A tryptophan on a β-strand marked the binding site of the target, a type II toxin-antitoxin system RelE/ParE family toxin from Bacteroidota. It offered a backbone edge for strand pairing and an aromatic ring for packing, next to helices bearing both nonpolar and charged residues. Mutants of a 91-residue minibinder were each compared with the parent sequence, meaning the best design up to that point. All structures and binding changes came from prediction, not from measurement.

Target sequence: MKNGYKLLWSERALSDLKNIVDYLLENWTEKELKNFARSLDKRLEIISFNPKIFPKTRKRKEIRKSVLTKHTVIYYETSDKVITIITLFDPRQNPNKLKL

Starting binder sequence: MKRVVSLEEAKRRRPNLRIVVDIERTEEFAPEVRAAASRHGLALVSPRTAILLLLIMLLEGELEEPISLGVFRLVFVLEDDTVTIYPERRQ

Predicted starting complex, target first:
């Protein structure tokens, strides 16, 4: 079965991903970028195939979270036909910066 | 109302963009997309994730489109606030 849900990236999520990639390119090796990219790809495949596999947040009932790494939590929203990636949040930041 | 936009226009619209990868069109170029991604350390990702990461690198100025993508270019189709991207054979 092809992926059942369309993955849509909000601008905030694109900006977060850009910041992660930029950080890895500037401060780490191509190996770390490769490892991050592989992990992200596998996780997005899981989410697109099973959108409800990860727990809902308490803040918004339609929003779910998936911990990718110790520095990256994926917040996404599900609908009938679409998954929207809302943000890639660093959980070490002040929780008040997580605006869903 | 759909229209093709340039990379330059996509860059100007970034604060308001929502991005989706056209999976069917991207799969038509899977070997070429993987080859381009492999040159940047992304060999073990799906073509759709590779396109997204290549896009981010293009938007950052880390890649220059003709050199870095080789045989394909990225097409951007704007509809409402959503941009659909997919590879296309370079003219």
């Amino acid at each position: 079965m092809k992926n059942g849900y369309k993955l849509l990236w909000s601008e905030r999520a694109l900006s977060d991903l850009k910041n992660i990639v930029d950080y890895l390119l500037e401060n780490w090796t191509e190996k770390e970028l490769k490892n991050f990219a592989r992990s992200l790809d596998k996780r997005l495949e899981i989410i697109s195939f099973n959108p409800k596999i990860f727990p809902k947040t308490r803040k918004r009932k339609e929003i779910r979270k998936s911990v990718l790494t110790k520095h990256t939590v994926i917040y996404y929203e599900t609908s009938d036909k679409v998954i929207t990636i809302i943000t890639l949040f660093d959980p070490r930041q002040n929780p008040n910066k997580l605006k869903l | 109302m759909k229209r093709v936009v340039s990379l330059e226009e996509a860059k100007r619209r970034r604060p308001n963009l929502r991005i989706v990868v056209d999976i069917e069109r991207t799969e038509e170029f899977a070997p070429e997309v993987r080859a381009a991604a492999s040159r940047h350390g992304l060999a073990l990702v799906s073509p759709r994730t590779a396109i997204l990461l290549l896009l981010i690198m293009l938007l950052e100025g880390e890649l220059e489109e003709p050199i870095s993508l080789g045989v394909f270019r990225l097409v951007f189709v704007l509809e409402d606030d959503t941009v659909t991207i997919y590879p296309e054979r370079r003219q």

In the starting model, binder Ile19 formed a backbone hydrogen bond with target Trp9, while its strand neighbors Arg18 and Val20 lay against target Leu8. Binder Ser46 and Thr49 hydrogen-bonded to target Asp41. Along the binder's third helix, Leu52 and Leu53 covered target Trp9, Leu17 and Val21, and Ile56 and Glu60 met target Lys18. All replacements below were made in the binder.

The Val45→Ser/Arg48→Pro mutant was far less likely to bind, by the model. Loop residue Val45 had grazed target Ala37, and Arg48 had only brushed the target. No reliable pose emerged, although proline may have disturbed the third helix and serine removed a nonpolar surface.

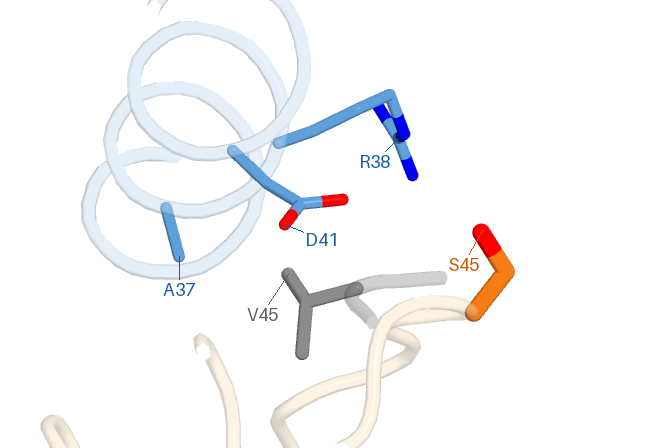
Val45→Ser near target Ala37, Arg38 and Asp41, with the old side chain in gray, the new one in orange and target residues in blue. Only one of the repeated predictions is pictured each time, with dashes for its possible hydrogen bonds; the discussion ignores those that don't recur across predictions.

Arg18→Val/Ile23→Ser/Leu42→Ile was computed to be strongly unfavorable. Of these binder residues, only Arg18 had made substantial contact, with target Leu8. A shorter valine could have lost that packing, but the complex was too uncertain to show this.

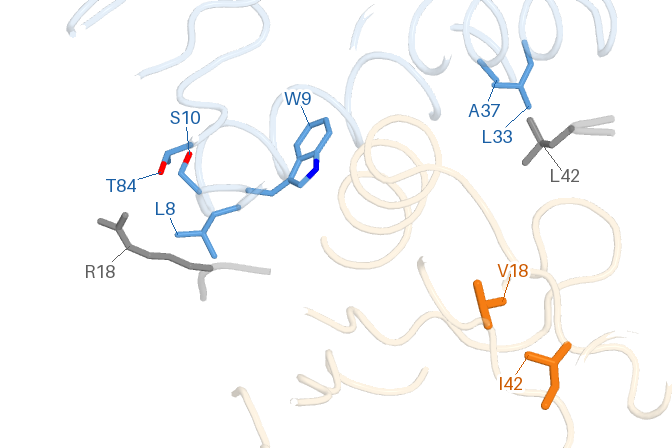
Arg18→Val and Leu42→Ile with target Leu8, Trp9, Ser10 and Leu33.

With Arg48→Pro/Leu52→Ile/Leu53→Val, modelled binding became much less likely. The leucines had rested on target Trp9, Leu17 and Val21, and the mutant could not be placed with confidence. Proline and β-branched residues generally suit helices less well, so the third helix may have suffered along with its contacts.

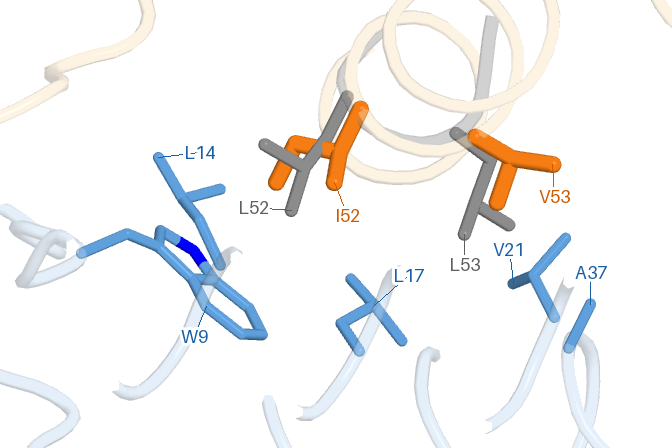
Leu52→Ile and Leu53→Val with target Trp9, Leu14, Leu17 and Val21.

The pair Ser46→Asp/Arg48→Glu was computed to be highly unfavorable. Binder Ser46 had hydrogen-bonded to target Asp41, and Arg48 had sat near target Glu45. Adding carboxylates opposite this acidic patch plausibly caused repulsion, though no dependable structure was obtained.

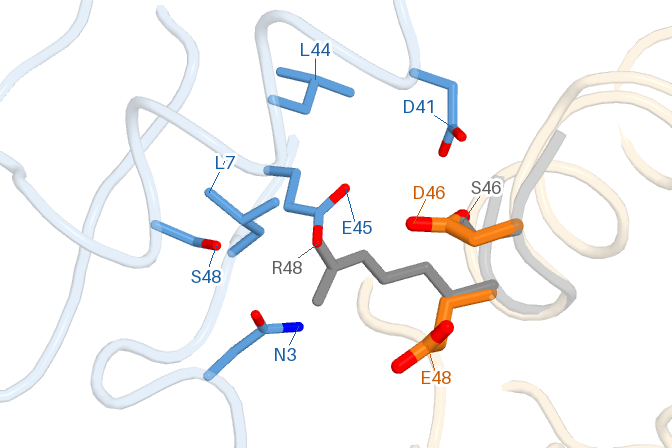
Ser46→Asp and Arg48→Glu beside target Asp41, Leu44 and Glu45.

Leu44→Val/Ser46→Asp made binding far less likely in the model, and left the pose unresolved. Binder Leu44 had lacked a consistent contact, which pointed to the serine's bond with target Asp41, but an effect of valine on the loop could not be excluded.

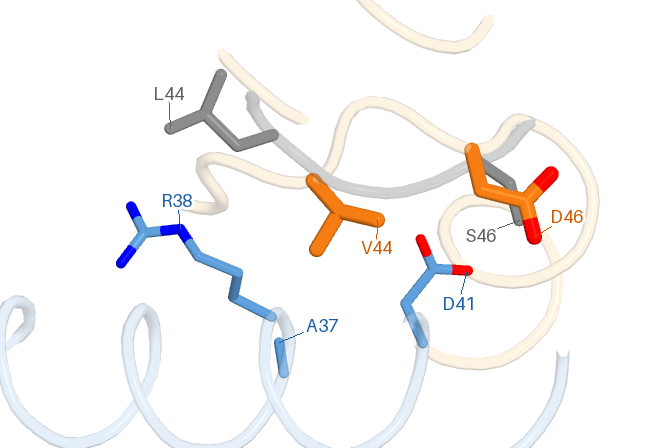
Leu44→Val and Ser46→Asp beside target Ala37, Arg38 and Asp41.

The Ser46→Asp/Arg48→Asp/Thr49→Ile mutant was computed to be unfavorable. The hydrogen bonds from binder positions 46 and 49 to target Asp41 disappeared, and Asp46 brought its own negative charge close to that residue. Binder Asp48 made no lasting contact, Ile49 only skimmed target Trp9 and Leu40, and the binder shifted position. The starting design remained the parent sequence.

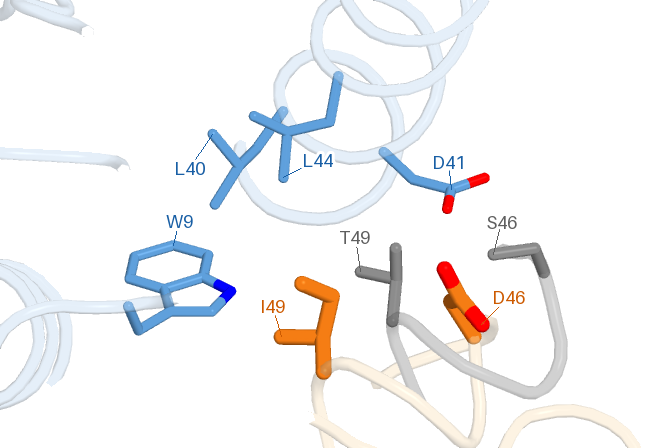
Thr49→Ile and Ser46→Asp with target Trp9, Leu40, Asp41 and Leu44.

Val20→Glu/Val45→Phe gave a mutant far more likely to bind, by the model, and it became the parent sequence. Where valine had scarcely reached target Ala37, Phe45 packed against target Val21, Leu33, Phe36 and Ala37, apparently filling a hydrophobic pocket. On the strand, Glu20 kept the packing against target Lys6 and Leu8 and added a salt bridge to the lysine. Either replacement could have contributed, since neither was tested alone.

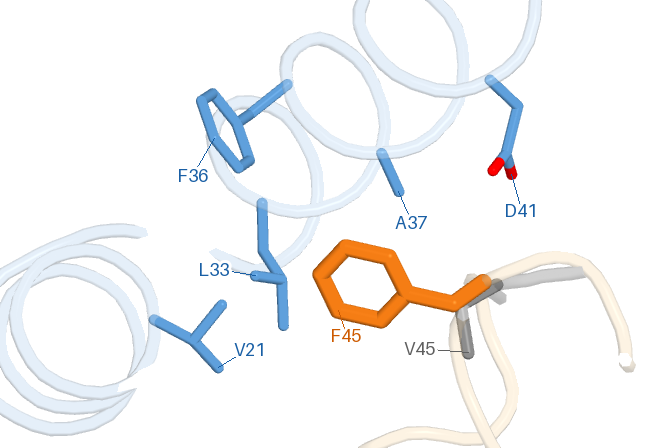
Val45→Phe among target Val21, Leu33, Phe36 and Ala37.

Phe45→Tyr/Ser46→His/Glu62→Asp was computed to be strongly unfavorable. Tyrosine retained target Val21 and Leu33 but lost Phe36 and Ala37, perhaps because its hydroxyl suited the pocket poorly. Histidine touched target Asp41 without hydrogen-bonding to it, and the shorter Asp62 gave up a salt bridge to target Lys18. The costs of these losses could not be separated.

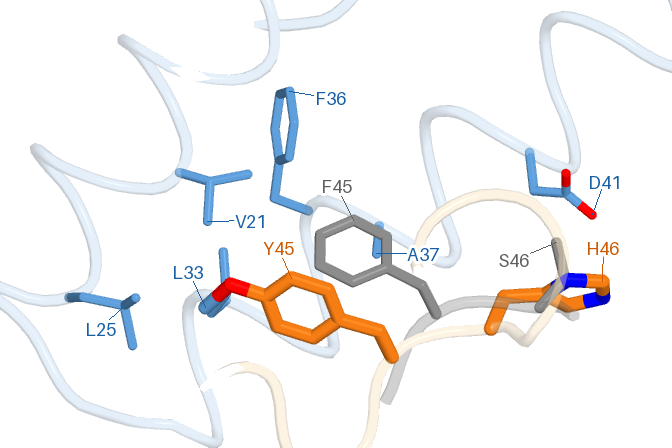
Phe45→Tyr and Ser46→His with target Val21, Leu33, Phe36, Ala37 and Asp41.

The single replacement Ile56→Gln was computed to be favorable and was carried forward. Both side chains packed from the third helix against target Leu14 and Lys18, so the contacts did not explain the gain. A flexible, polar residue may simply have been better suited to a place beside lysine.

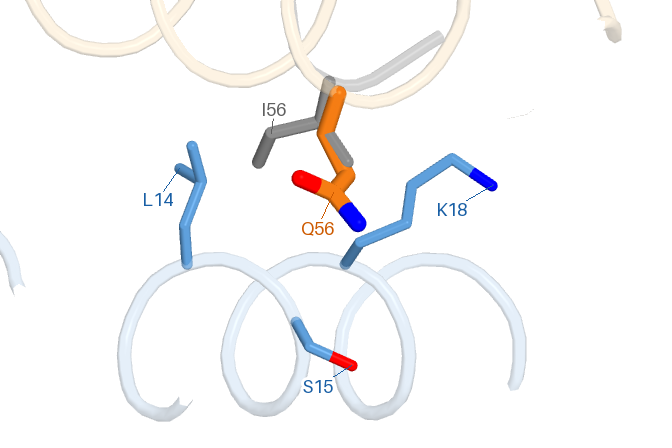
Ile56→Gln beside target Leu14, Ser15 and Lys18.

Arg14→His/Gln56→Glu left the modelled likelihood of binding about the same and was not retained. Binder His14 lost the arginine's salt bridge to target Glu11, while Glu56 kept target Leu14 and Lys18 and also reached Ser15. The effects were either small or offsetting.

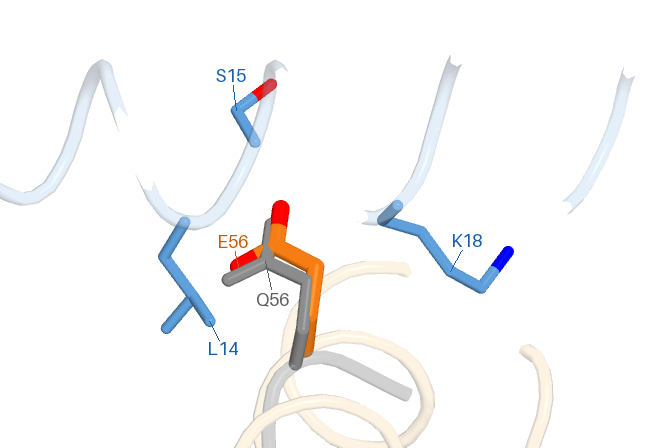
Gln56→Glu beside target Leu14, Ser15 and Lys18.

Leu55→Phe was computed to be neutral, and the parent sequence stood. The larger ring on the third helix turned a glancing contact with target Leu14 into packing, and binder Ile19 settled against target Trp9. This added contact brought no evident advantage.

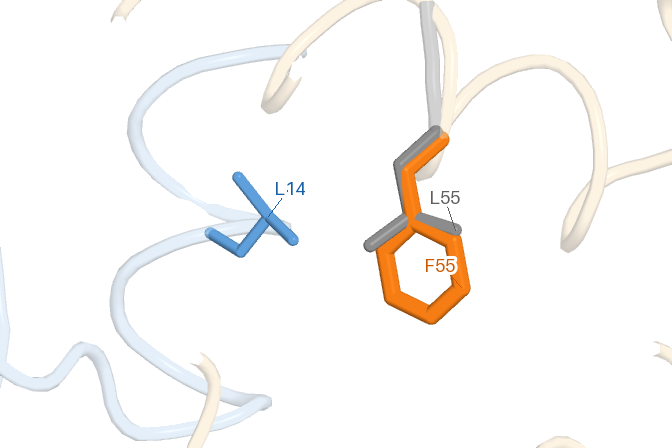
Leu55→Phe next to target Leu14.

The His40→Tyr/Leu44→Gly/Leu55→Phe mutant was more likely to bind, by the model, and became the parent sequence. Tyr40, like histidine, hardly touched target Leu25, and Phe55 again met target Leu14. Gly44 exchanged the leucine's packing on target Lys34 for light contact with target Lys34, Ala37, Arg38 and Asp41, while binder Ser46 gained packing on Asp41. Because Phe55 alone had been neutral, one reading was that glycine let the loop settle against the target helix, although its effect was not isolated.

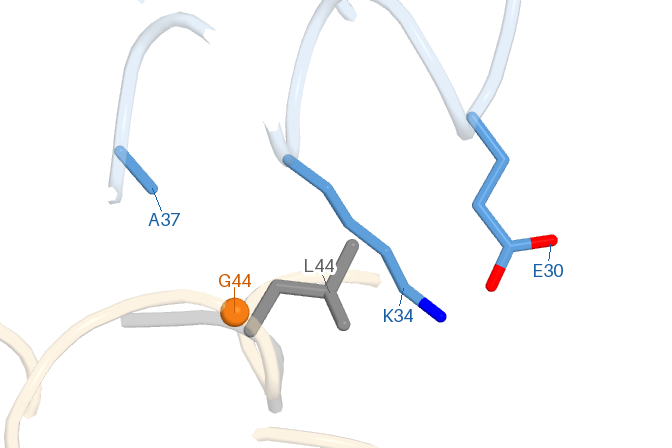
Leu44→Gly near target Glu30, Lys34 and Ala37.

After Leu42→Phe, the design was about as likely to bind as before in the model. This loop position went from brushing target Val21 and Leu25 to packing on Val21, which binder Phe45 and Leu53 already covered, perhaps leaving little to gain. The replacement was not kept.

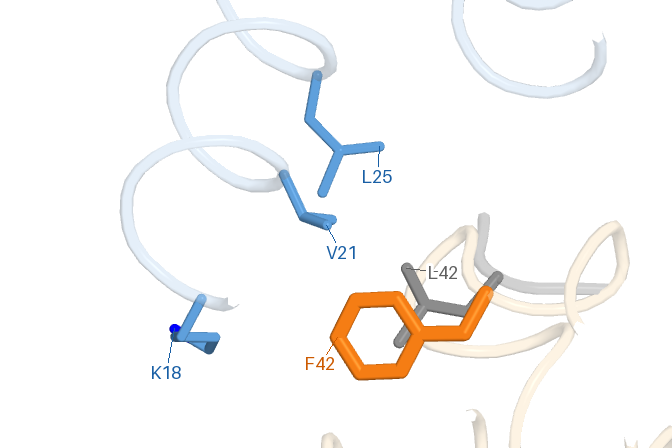
Leu42→Phe near target Lys18, Val21 and Leu25.

Pro15→Lys/Ser46→Asp/Leu53→Phe was computed to be very unfavorable. Asp46 preserved the backbone hydrogen bond to target Asp41 but replaced the serine's side-chain bond with a like charge. Phe53 kept target Lys18 and Val21 but lost target Leu17, suggesting a poorer fit, while Lys15 only grazed target Glu11. Aspartate at binder position 46 had again accompanied a decline, though never on its own.

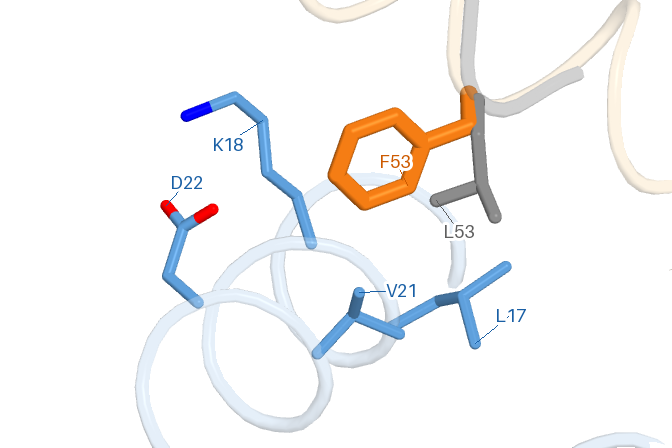
Leu53→Phe with target Leu17, Lys18, Val21 and Asp22.

Phe45→Lys/Glu62→Val made the design much less likely to bind, by the model. Lys45 lay against target Lys34 and left the hydrophobic pocket, as might be expected of a charged side chain. Val62 could not maintain the salt bridge to target Lys18. Target Asp41 also lost its hydrogen bonds with binder Thr49 and the Ser46 backbone, suggesting that the disturbance had spread.

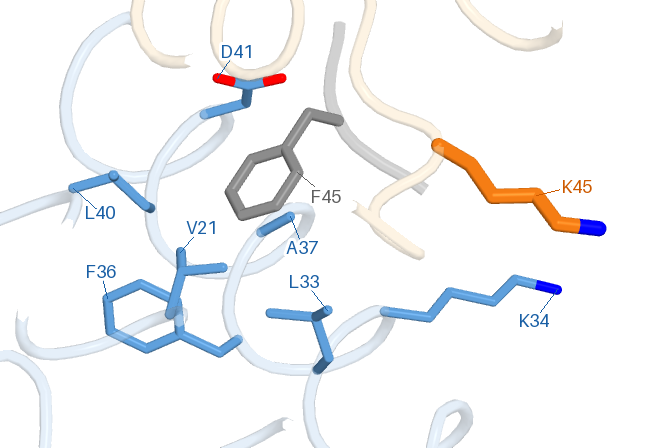
Phe45→Lys with target Val21, Leu33, Lys34, Phe36 and Ala37.

For Tyr40→Asp/Arg90→Leu, the computed effect was neutral, and neither replacement was adopted. Binder position 40, in the second helix, stayed at the fringe of target Leu25, and position 90 had no persistent contact with either side chain. This argued against tyrosine as the main source of the earlier gain.

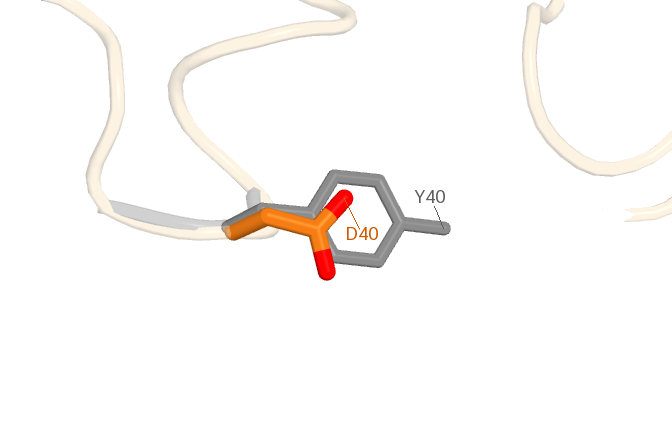
Tyr40→Asp, with no target residue near enough to be drawn.

The combination Glu20→Val/Gln56→Ile/Glu60→Lys was computed to be strongly unfavorable. Lys60 replaced a salt bridge to target Lys18 with contact between positively charged residues, and Ile56 undid a favorable replacement. Val20 lost target Lys6, binder Arg18 lost target Leu8 and Ser10, and binder Val21 gained a backbone bond to target Trp9, hinting at altered strand pairing. Any of these changes could have mattered.

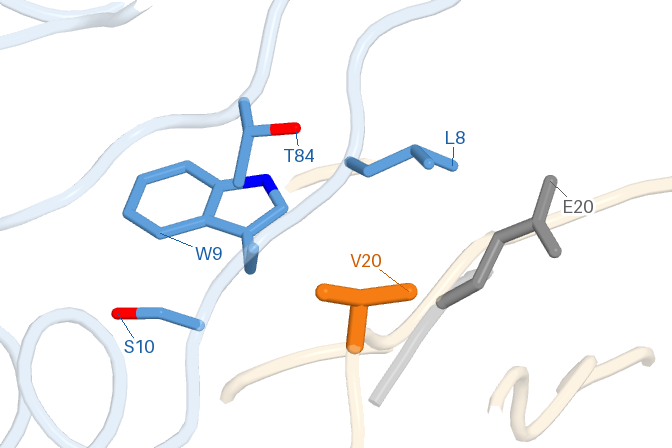
Glu20→Val with target Leu8, Trp9, Ser10 and Thr84.

The Arg13→Lys/Glu20→Ala/Ser46→Gln mutant was about as likely to bind as the parent sequence, by the model, and was set aside. Lys13 lost a salt bridge to target Glu11, and Ala20 made only faint contact with the target strand. Gln46 kept the backbone bond and packing with target Asp41 without the side-chain bond. Neither binder Glu20 nor the serine hydroxyl therefore seemed essential, which indirectly supported Phe45 as the larger contributor in Val20→Glu/Val45→Phe.

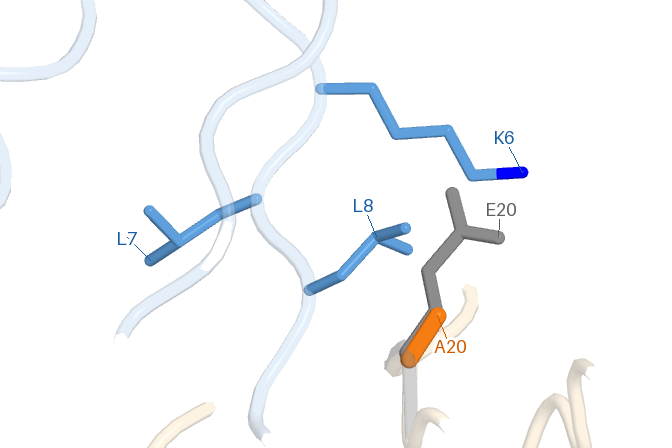
Glu20→Ala beside target Lys6, Leu7 and Leu8.

Arg18→Trp/Ser46→Arg was computed to be neutral and was not carried forward. Trp18 kept target Leu8, Ser10 and Thr84 and added Trp9. Arg46 held the backbone bond to target Asp41 and traded the serine's side-chain bond for a salt bridge to target Glu45. Bulk was thus apparently tolerated at position 46, making charge the likelier difficulty with aspartate.

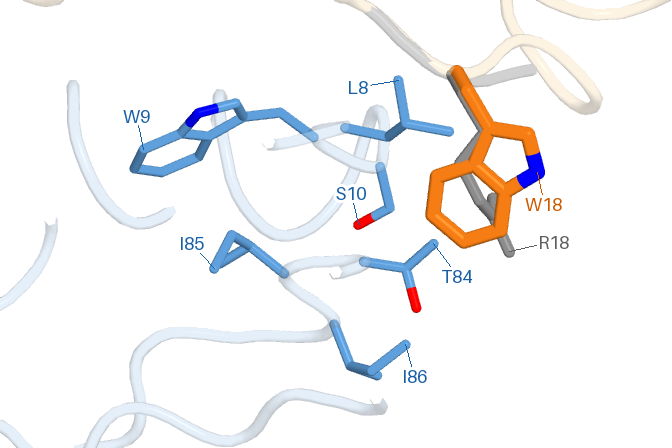
Arg18→Trp with target Leu8, Trp9, Ser10 and Thr84.

The best design carried Val20→Glu/His40→Tyr/Leu44→Gly/Val45→Phe/Leu55→Phe/Ile56→Gln. By the model, it was far more likely to bind than the starting design, and its interface was predicted with confidence.

Final binder sequence: MKRVVSLEEAKRRRPNLRIEVDIERTEEFAPEVRAAASRYGLAGFSPRTAILLLFQMLLEGELEEPISLGVFRLVFVLEDDTVTIYPERRQ

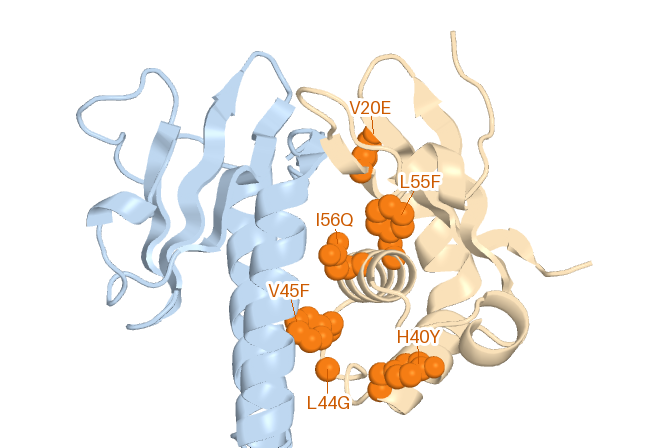
The whole final complex, with the target in pale blue, the binder in pale orange and side chains that differ from the start as orange spheres.

Overall, the predictions favored a binder that paired its backbone at position 19 with target Trp9 and placed phenylalanine at position 45 among target Val21, Leu33, Phe36 and Ala37, possibly helped by glycine at 44. Target Asp41 was best met by hydrogen bonds from binder Thr49 and position 46, where serine, glutamine and arginine all appeared acceptable. The preferred third helix kept leucines at 52 and 53 over target Trp9, Leu17 and Val21, and a polar glutamine at 56, while binder Glu60 and Glu62 paired with target Lys18. Extra aromatic bulk at binder positions 18, 42 or 55 offered no clear benefit of its own. The predictions disfavored mutants with aspartate at 46, proline at 48, serine, tyrosine or lysine at 45, or lost salt bridges to target Lys18, although each of these was seen only alongside other replacements.